Researcher: The target is a LuxR family two-component transcriptional regulator from Hydrotalea, possibly one domain of it: MQTFLLADDHPILRKGIRNILENTGKYKILAEFNNGKALIDFIISKNQFPDFVLLDLKMPILNGYETSEILLKKYPTIKIIIFSMFIDLKEINYLLKLGISGFIQKNLEPEELLENIEKIHQNQKILCINGMNEVNKFINKSYNFSEREKELLRYCASELTYKEIADKMGISPKTVDKYREDLFKKLSVHSRVGLALYALQVGLFMF

The starting binder is a nanobody, numbered sequentially rather than by an antibody scheme: DVQLVESGGGLVQPGGSLRLSCAASESNLGAYPVAWYRQGPGEQRELVAVIRNPISRNYADSVKGRFTISRDNAKNMVYLLMSNLRPEDTAVYYCNRGQNSPWGQGTQVTVSS

Structure prediction before any mutation:
Amino acid sequence: MQTFLLADDHPILRKGIRNILENTGKYKILAEFNNGKALIDFIISKNQFPDFVLLDLKMPILNGYETSEILLKKYPTIKIIIFSMFIDLKEINYLLKLGISGFIQKNLEPEELLENIEKIHQNQKILCINGMNEVNKFINKSYNFSEREKELLRYCASELTYKEIADKMGISPKTVDKYREDLFKKLSVHSRVGLALYALQVGLFMF
Amino acid sequence: DVQLVESGGGLVQPGGSLRLSCAASESNLGAYPVAWYRQGPGEQRELVAVIRNPISRNYADSVKGRFTISRDNAKNMVYLLMSNLRPEDTAVYYCNRGQNSPWGQGTQVTVSS
């Protein structure tokens, strides 16, 4: 039986999450909190650690970013799953570099939450975000990318326009368009957002 | 939870290199953060390095730039490449996953002239 601590600033959502997880018979919620400080204080006061921490980003006192930093420094192998309403590529990249185990976009459908947690637990996904499902299928797949393709993928996760990316790469905007279309086909994605989310994932393997 | 098996230790001269291996026979190491620790005689076990998701790697200050943690999911292995070894690196080295997993026997690394 896998154990969770849960921190989220919304009581009805917390009760829903508890019901979804515990009704499987696979998971147990050891405790719930409305802020990160209460969660950290609980871990410090106990001599027993959860298998997972499910953690909202927006919370009073200590938010999910601050809580993750403290937990990962003090407990190097703790598994943190971030559960957030909003998607920001810079914040996702920061959280991945910090060491989170998974990211789930908040979704009101109970069945999707359970499926996403199980997939993170089974190492089948790291990022569970709308529009990312096809990219997650390639997390263990080896692709040969040229250095130019890798460079474009890295810039897609930035705030640069494609014209600015072309300037940074020292190539024409038309050449960038060609690389982009080739990557769309190779990765089965349809937008820059898709490329940017994949670049975060590919960047995990290239370092 | 499954105990991990450490290997690759030995006797080496100062400035030498070793690669430690961390294996599990029936567990997917790729699904877990994995950390290397070390413990010298009469000392507390201390964190050396940790690998979490594919891009998160952290090192103790004492080993930064000399040690590299890596993962090979196809072989279900985690490695610690230790370079430019010093006498103070002498210890039993352990790998572990998760906060609740039991410790293995470790692998002895001895750096001596």

Where does it sit?

Modeller: CDR1 meets target Thr77, Lys79 and Asn123. CDR2 lies along target Pro76 and the stretch from Leu96 to Ile100, while CDR3 reaches target Phe49 and Tyr75. Every structure and binding effect here is computed, not measured.

Researcher: Binder Asn53 hydrogen-bonds to the backbone of target Leu96 and Ile100. Does isoleucine in its place leave binding intact?

Modeller: No, predicted binding is severely impaired, and no reliable pose emerges. Isoleucine's side chain cannot make those bonds, which probably matters.

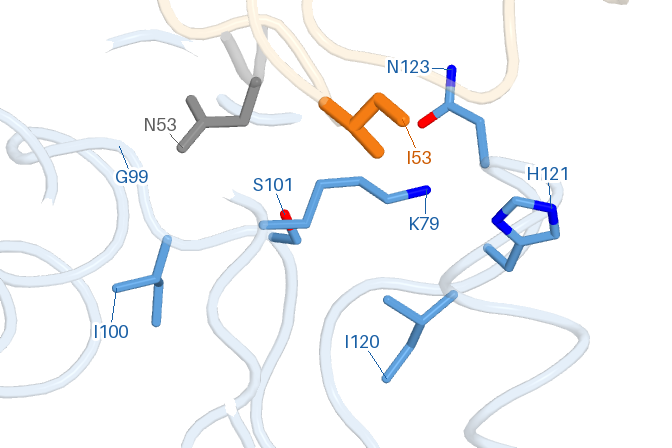
Isoleucine (orange) in place of binder Asn53 (gray), with target Gly99, Ile100 and Asn123 (blue). Dashes in these pictures mark polar contacts in a single prediction; some don't hold up in repeat predictions, and the text doesn't count them.

Researcher: Take proline in place of that same Asn53, with alanine in place of binder Asn96, which grazes target Thr77. Is binding predicted to strengthen or weaken?

Modeller: To weaken. Pro53 rests against target Asn123 without the old hydrogen bonds, and Ala96 remains peripheral. Losing the amide may again be responsible, but the mutations are not separated.

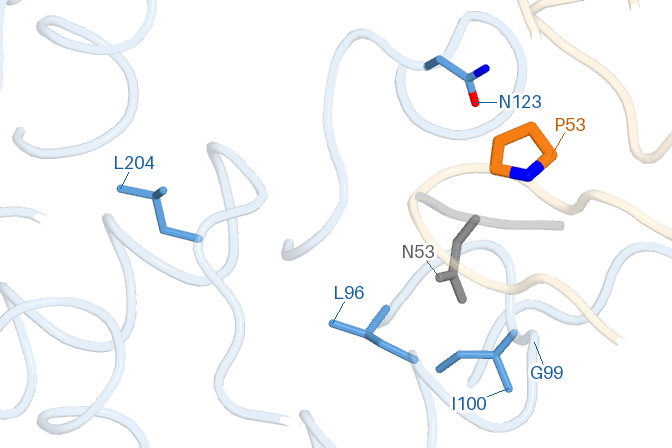
Proline in place of binder Asn53, with target Leu96, Ile100 and Asn123.

Researcher: Binder Ser56 hydrogen-bonds to the backbone of target Lys97. Does phenylalanine there make the binder stick better?

Modeller: No, modelled binding is much worse. The ring lies against target Leu96 and Lys97, but serine's bond goes and binder Ile55 loses both those residues. Bulk seems a poor substitute for a small polar group here.

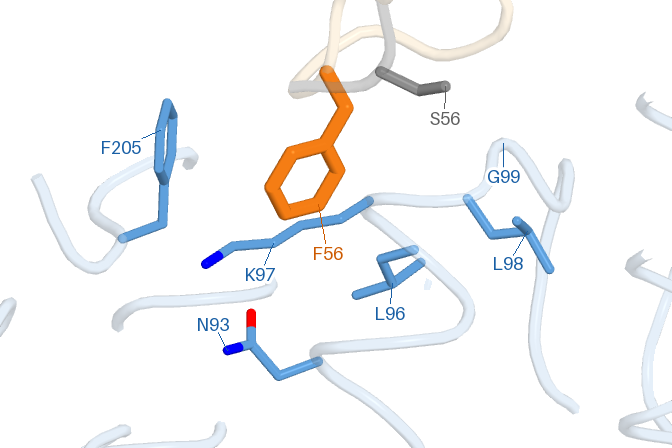
Phenylalanine in place of binder Ser56, with target Leu96 and Lys97.

Researcher: Does binding survive asparagine in place of that backbone-bonding Ser56?

Modeller: Yes, it is predicted to improve, making this mutant the parent for further mutations. Asn56 bonds to the backbone of target Leu96 and touches Gly99. The pose shifts, and binder Arg52 and Asn53 give up bonds to target Leu72 and Leu96 respectively. A short amide plausibly suits this exposed backbone.

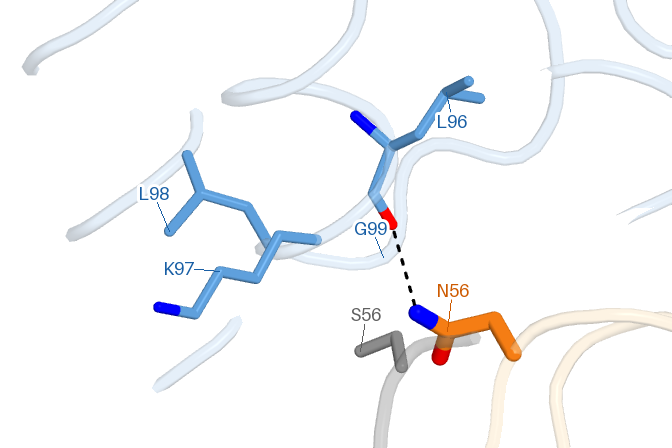
Asparagine in place of binder Ser56, with target Leu96, Lys97 and Gly99.

Researcher: Does glutamine in place of Asn56, beside target Leu96 and Gly99, strengthen or weaken binding?

Modeller: It is predicted to weaken it. Gln56 keeps those contacts and adds a bond to the backbone of target Ile100, while binder Asn53 loses its own bond there. The longer side chain may compete with its neighbour.

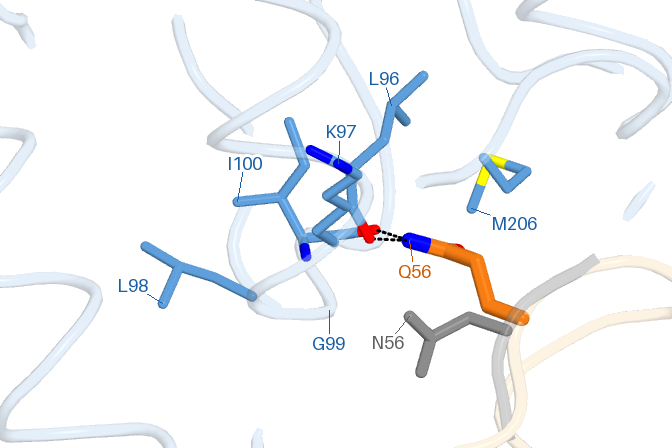
Glutamine in place of binder Asn56, with target Leu96, Gly99 and Ile100.

Researcher: Binder Gln99 leans on target Phe49 and Tyr75. Does tyrosine in its place give a better grip?

Modeller: No, computed binding stays roughly level, so the parent keeps glutamine. Tyrosine meets the same aromatic pair, apparently to no extra benefit.

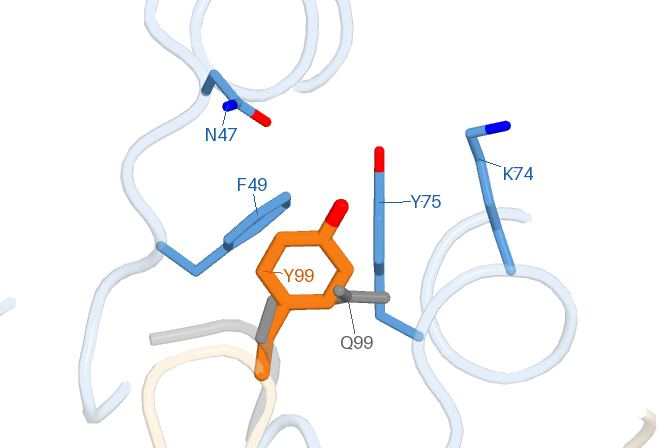
Tyrosine in place of binder Gln99, with target Phe49 and Tyr75.

Researcher: Binder Arg52 touches target Leu72 and Gly99 and bonds to the backbone of Pro76. Does glutamine there leave binding intact?

Modeller: No, predicted binding falls sharply, with no dependable pose. Glutamine probably lacks the reach to combine arginine's packing and hydrogen bonding.

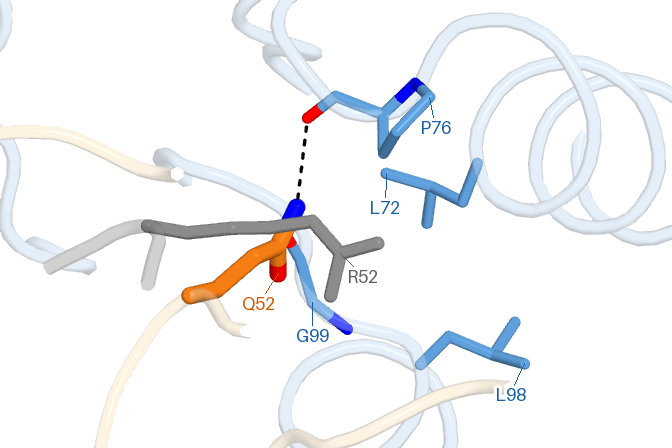
Glutamine in place of binder Arg52, with target Leu72, Pro76 and Gly99.

Researcher: Consider valine in place of binder Ile55, which contacts target Ile126, Val202 and Gly203, plus lysine in place of binder Gly98, which brushes target Thr77. Stronger or weaker?

Modeller: Much weaker, by prediction. Yet Val55 keeps those contacts and adds target Phe205, and Lys98 forms a salt bridge with target Asp51. Binder Asn100 switches its bond from the backbone of target Phe49 to that of Asn47, so CDR3 may be disturbed, but neither mutation can be blamed alone.

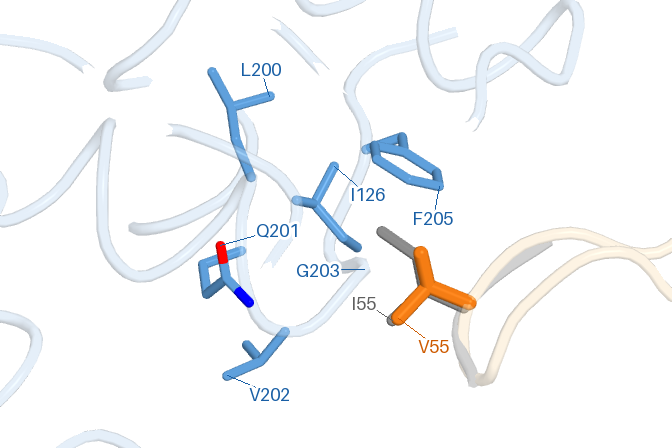
Valine in place of binder Ile55, with target Ile126, Val202 and Phe205.

Researcher: Binder Ala35 hardly reaches target Thr77, while binder Gln99 sits against target Phe49 and Tyr75. Does a mutant with threonine and tryptophan in their respective places stick better?

Modeller: No, it is expected to bind far worse, and it cannot be placed with confidence. Tryptophan may be too large where tyrosine fits, or threonine may disturb the nanobody's core.

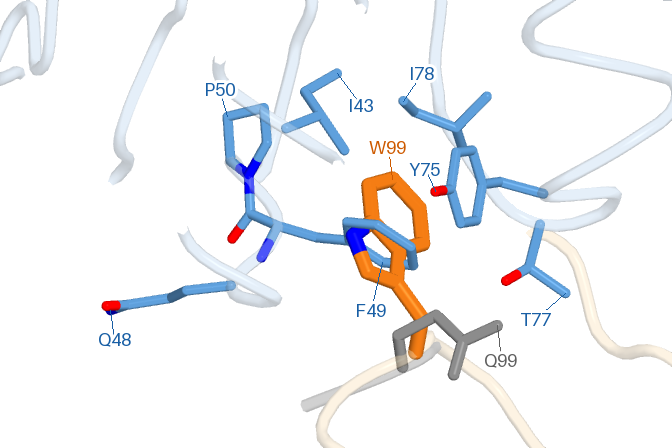
Tryptophan in place of binder Gln99, overlaid on the parent's pose, with target Phe49 and Tyr75.

Researcher: Binder Val34 only skims target Thr77. Does tryptophan there preserve binding?

Modeller: Yes, predicted binding is essentially untouched, and the parent stays. Trp34 makes no consistent target contact, which may be why it changes little.

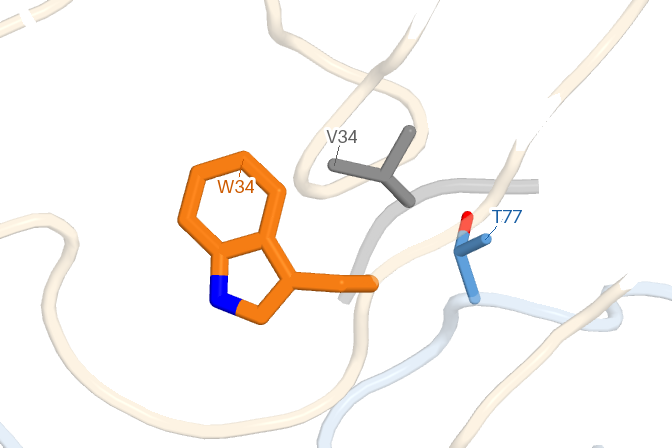
Tryptophan in place of binder Val34, with target Thr77.

Researcher: Binder Asn100 rests on target Phe49 and bonds to its backbone. Does isoleucine in its place strengthen or weaken binding?

Modeller: It is predicted to weaken it greatly, leaving no trustworthy pose. Hydrophobic contact alone probably cannot replace the hydrogen bond.

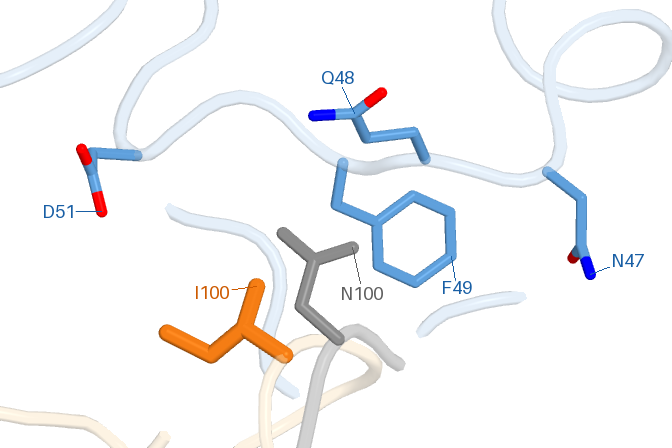
Isoleucine in place of binder Asn100, overlaid on the parent's pose, with target Asn47, Phe49 and Asp51.

Researcher: Binder Ala31 bonds through its backbone to target Lys79. Does valine there make the binder hold more tightly?

Modeller: Yes, modelled binding improves, and this becomes the parent. Val31 keeps the bond and reaches target Gln122, so the larger side chain likely adds useful packing.

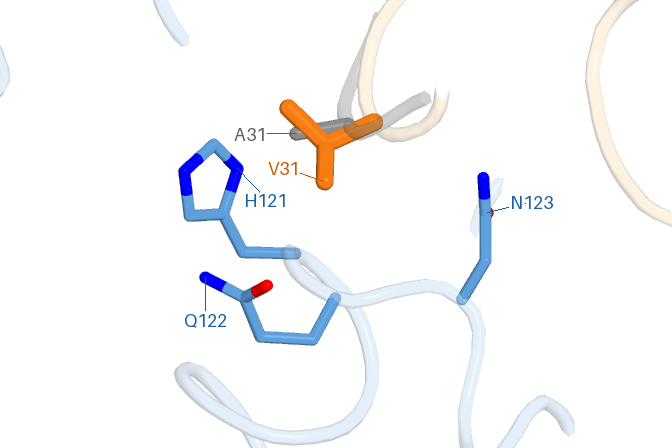
Valine in place of binder Ala31, with target His121, Gln122 and Asn123.

Researcher: Binder Tyr32 touches target His121, and binder Val50 touches target Pro76. Is binding intact with phenylalanine in place of Tyr32 and alanine in place of Val50?

Modeller: No, it is predicted to suffer badly. The binder adopts a different pose, with Phe32 against target Glu112 and Glu115, and Ala50 against target Phe138 and Ile139. Losing either the hydroxyl or valine's bulk could undermine the original arrangement.

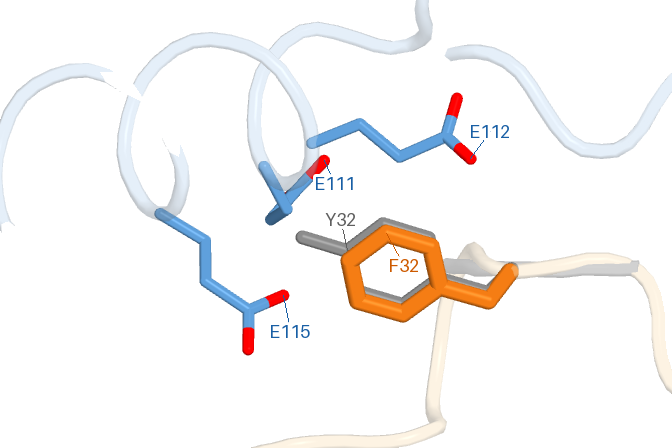
Phenylalanine in place of binder Tyr32, with the parent overlaid on the new pose beside target Glu112 and Glu115.

Researcher: Binder Pro33 nestles against target Thr77 and Lys79. Which way does aspartate in its place move binding?

Modeller: Steeply down in the prediction, with no convincing pose. Despite the nearby lysine, burying a charge may be costly, and proline's rigidity may help shape the loop.

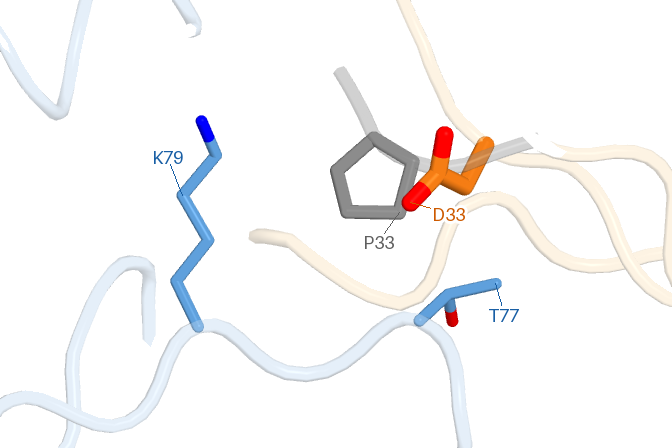
Aspartate in place of binder Pro33, with target Thr77 and Lys79.

Researcher: Take tyrosine in place of binder Val31, which contacts target Lys79 and Gln122, and glutamine in place of binder Asn58, which scarcely meets target Lys97 and Leu98. Does that stick better?

Modeller: Yes, computed binding improves, and both mutations join the parent. Tyr31 keeps valine's contacts and adds target His121, while Gln58 has no stable partner. The ring's broader surface is the likelier cause, though no mutant isolates it.

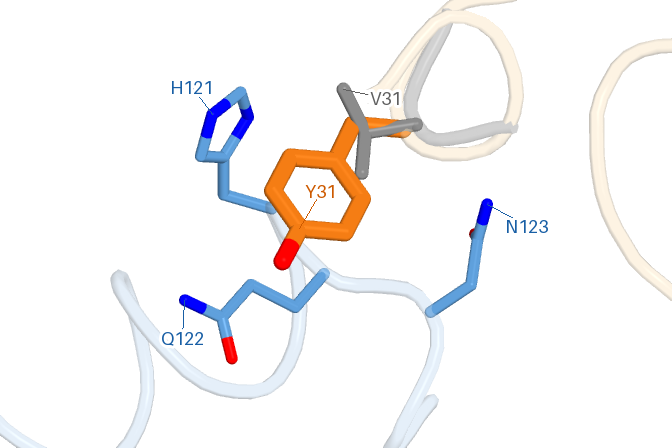
Tyrosine in place of binder Val31, with target His121 and Gln122.

Researcher: Binder Asn100 still bonds to the backbone of target Phe49. Does aspartate there leave binding intact?

Modeller: No, it impairs predicted binding. Asp100 both bonds to and lies against target Phe49, so the contacts do not explain the loss. The added charge may be unwelcome.

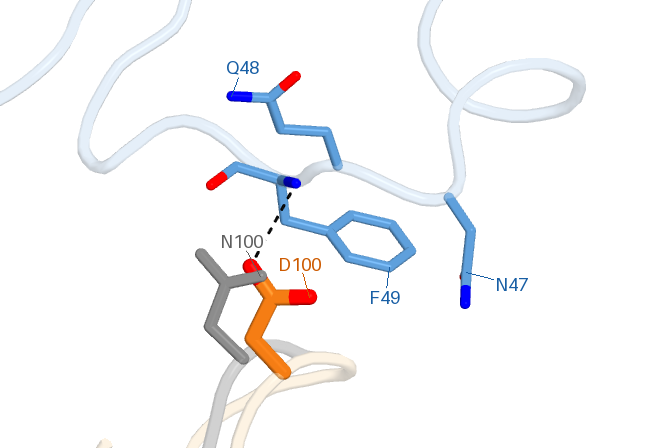
Aspartate in place of binder Asn100, with target Asn47, Gln48 and Phe49.

Researcher: Which design comes out best overall?

Modeller: The one carrying Tyr31, Asn56 and Gln58, predicted to bind far better than the starting nanobody: DVQLVESGGGLVQPGGSLRLSCAASESNLGYYPVAWYRQGPGEQRELVAVIRNPINRQYADSVKGRFTISRDNAKNMVYLLMSNLRPEDTAVYYCNRGQNSPWGQGTQVTVSS

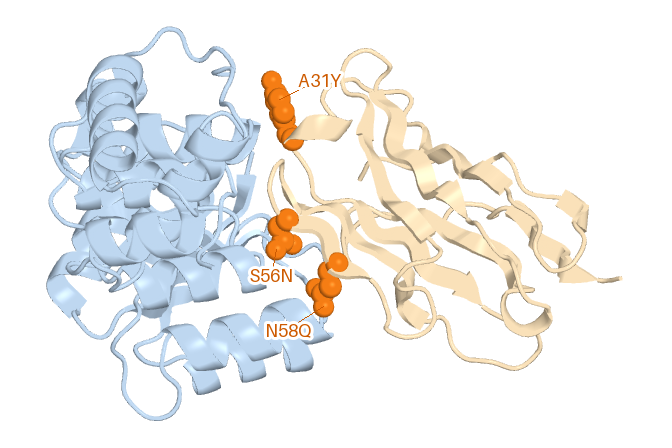
The final complex, with the target pale blue, the binder pale orange and side chains that differ from the start as orange spheres.

Researcher: What does this target want from a binder?

Modeller: The predictions favor polar side chains of the appropriate length facing the target's backbone. Binder Arg52 reaches target Pro76, binder Asn53 and Asn56 engage the target's Leu96 to Ile100 stretch, and a neutral Asn100 meets target Phe49.

They also favor packing around those bonds: a side chain larger than alanine at binder position 31, such as tyrosine against target His121 and Gln122, and Pro33 against target Thr77 and Lys79. Binder Tyr32, Val50 and Ile55 supply packing too, although their mutations appear only in pairs. Position 99 accepts glutamine or tyrosine, and position 34 tolerates tryptophan without gain.

They argue against hydrophobic replacements at binder positions 53, 56 and 100, a longer amide at 56, shortening Arg52, and negative charge at 33 or 100.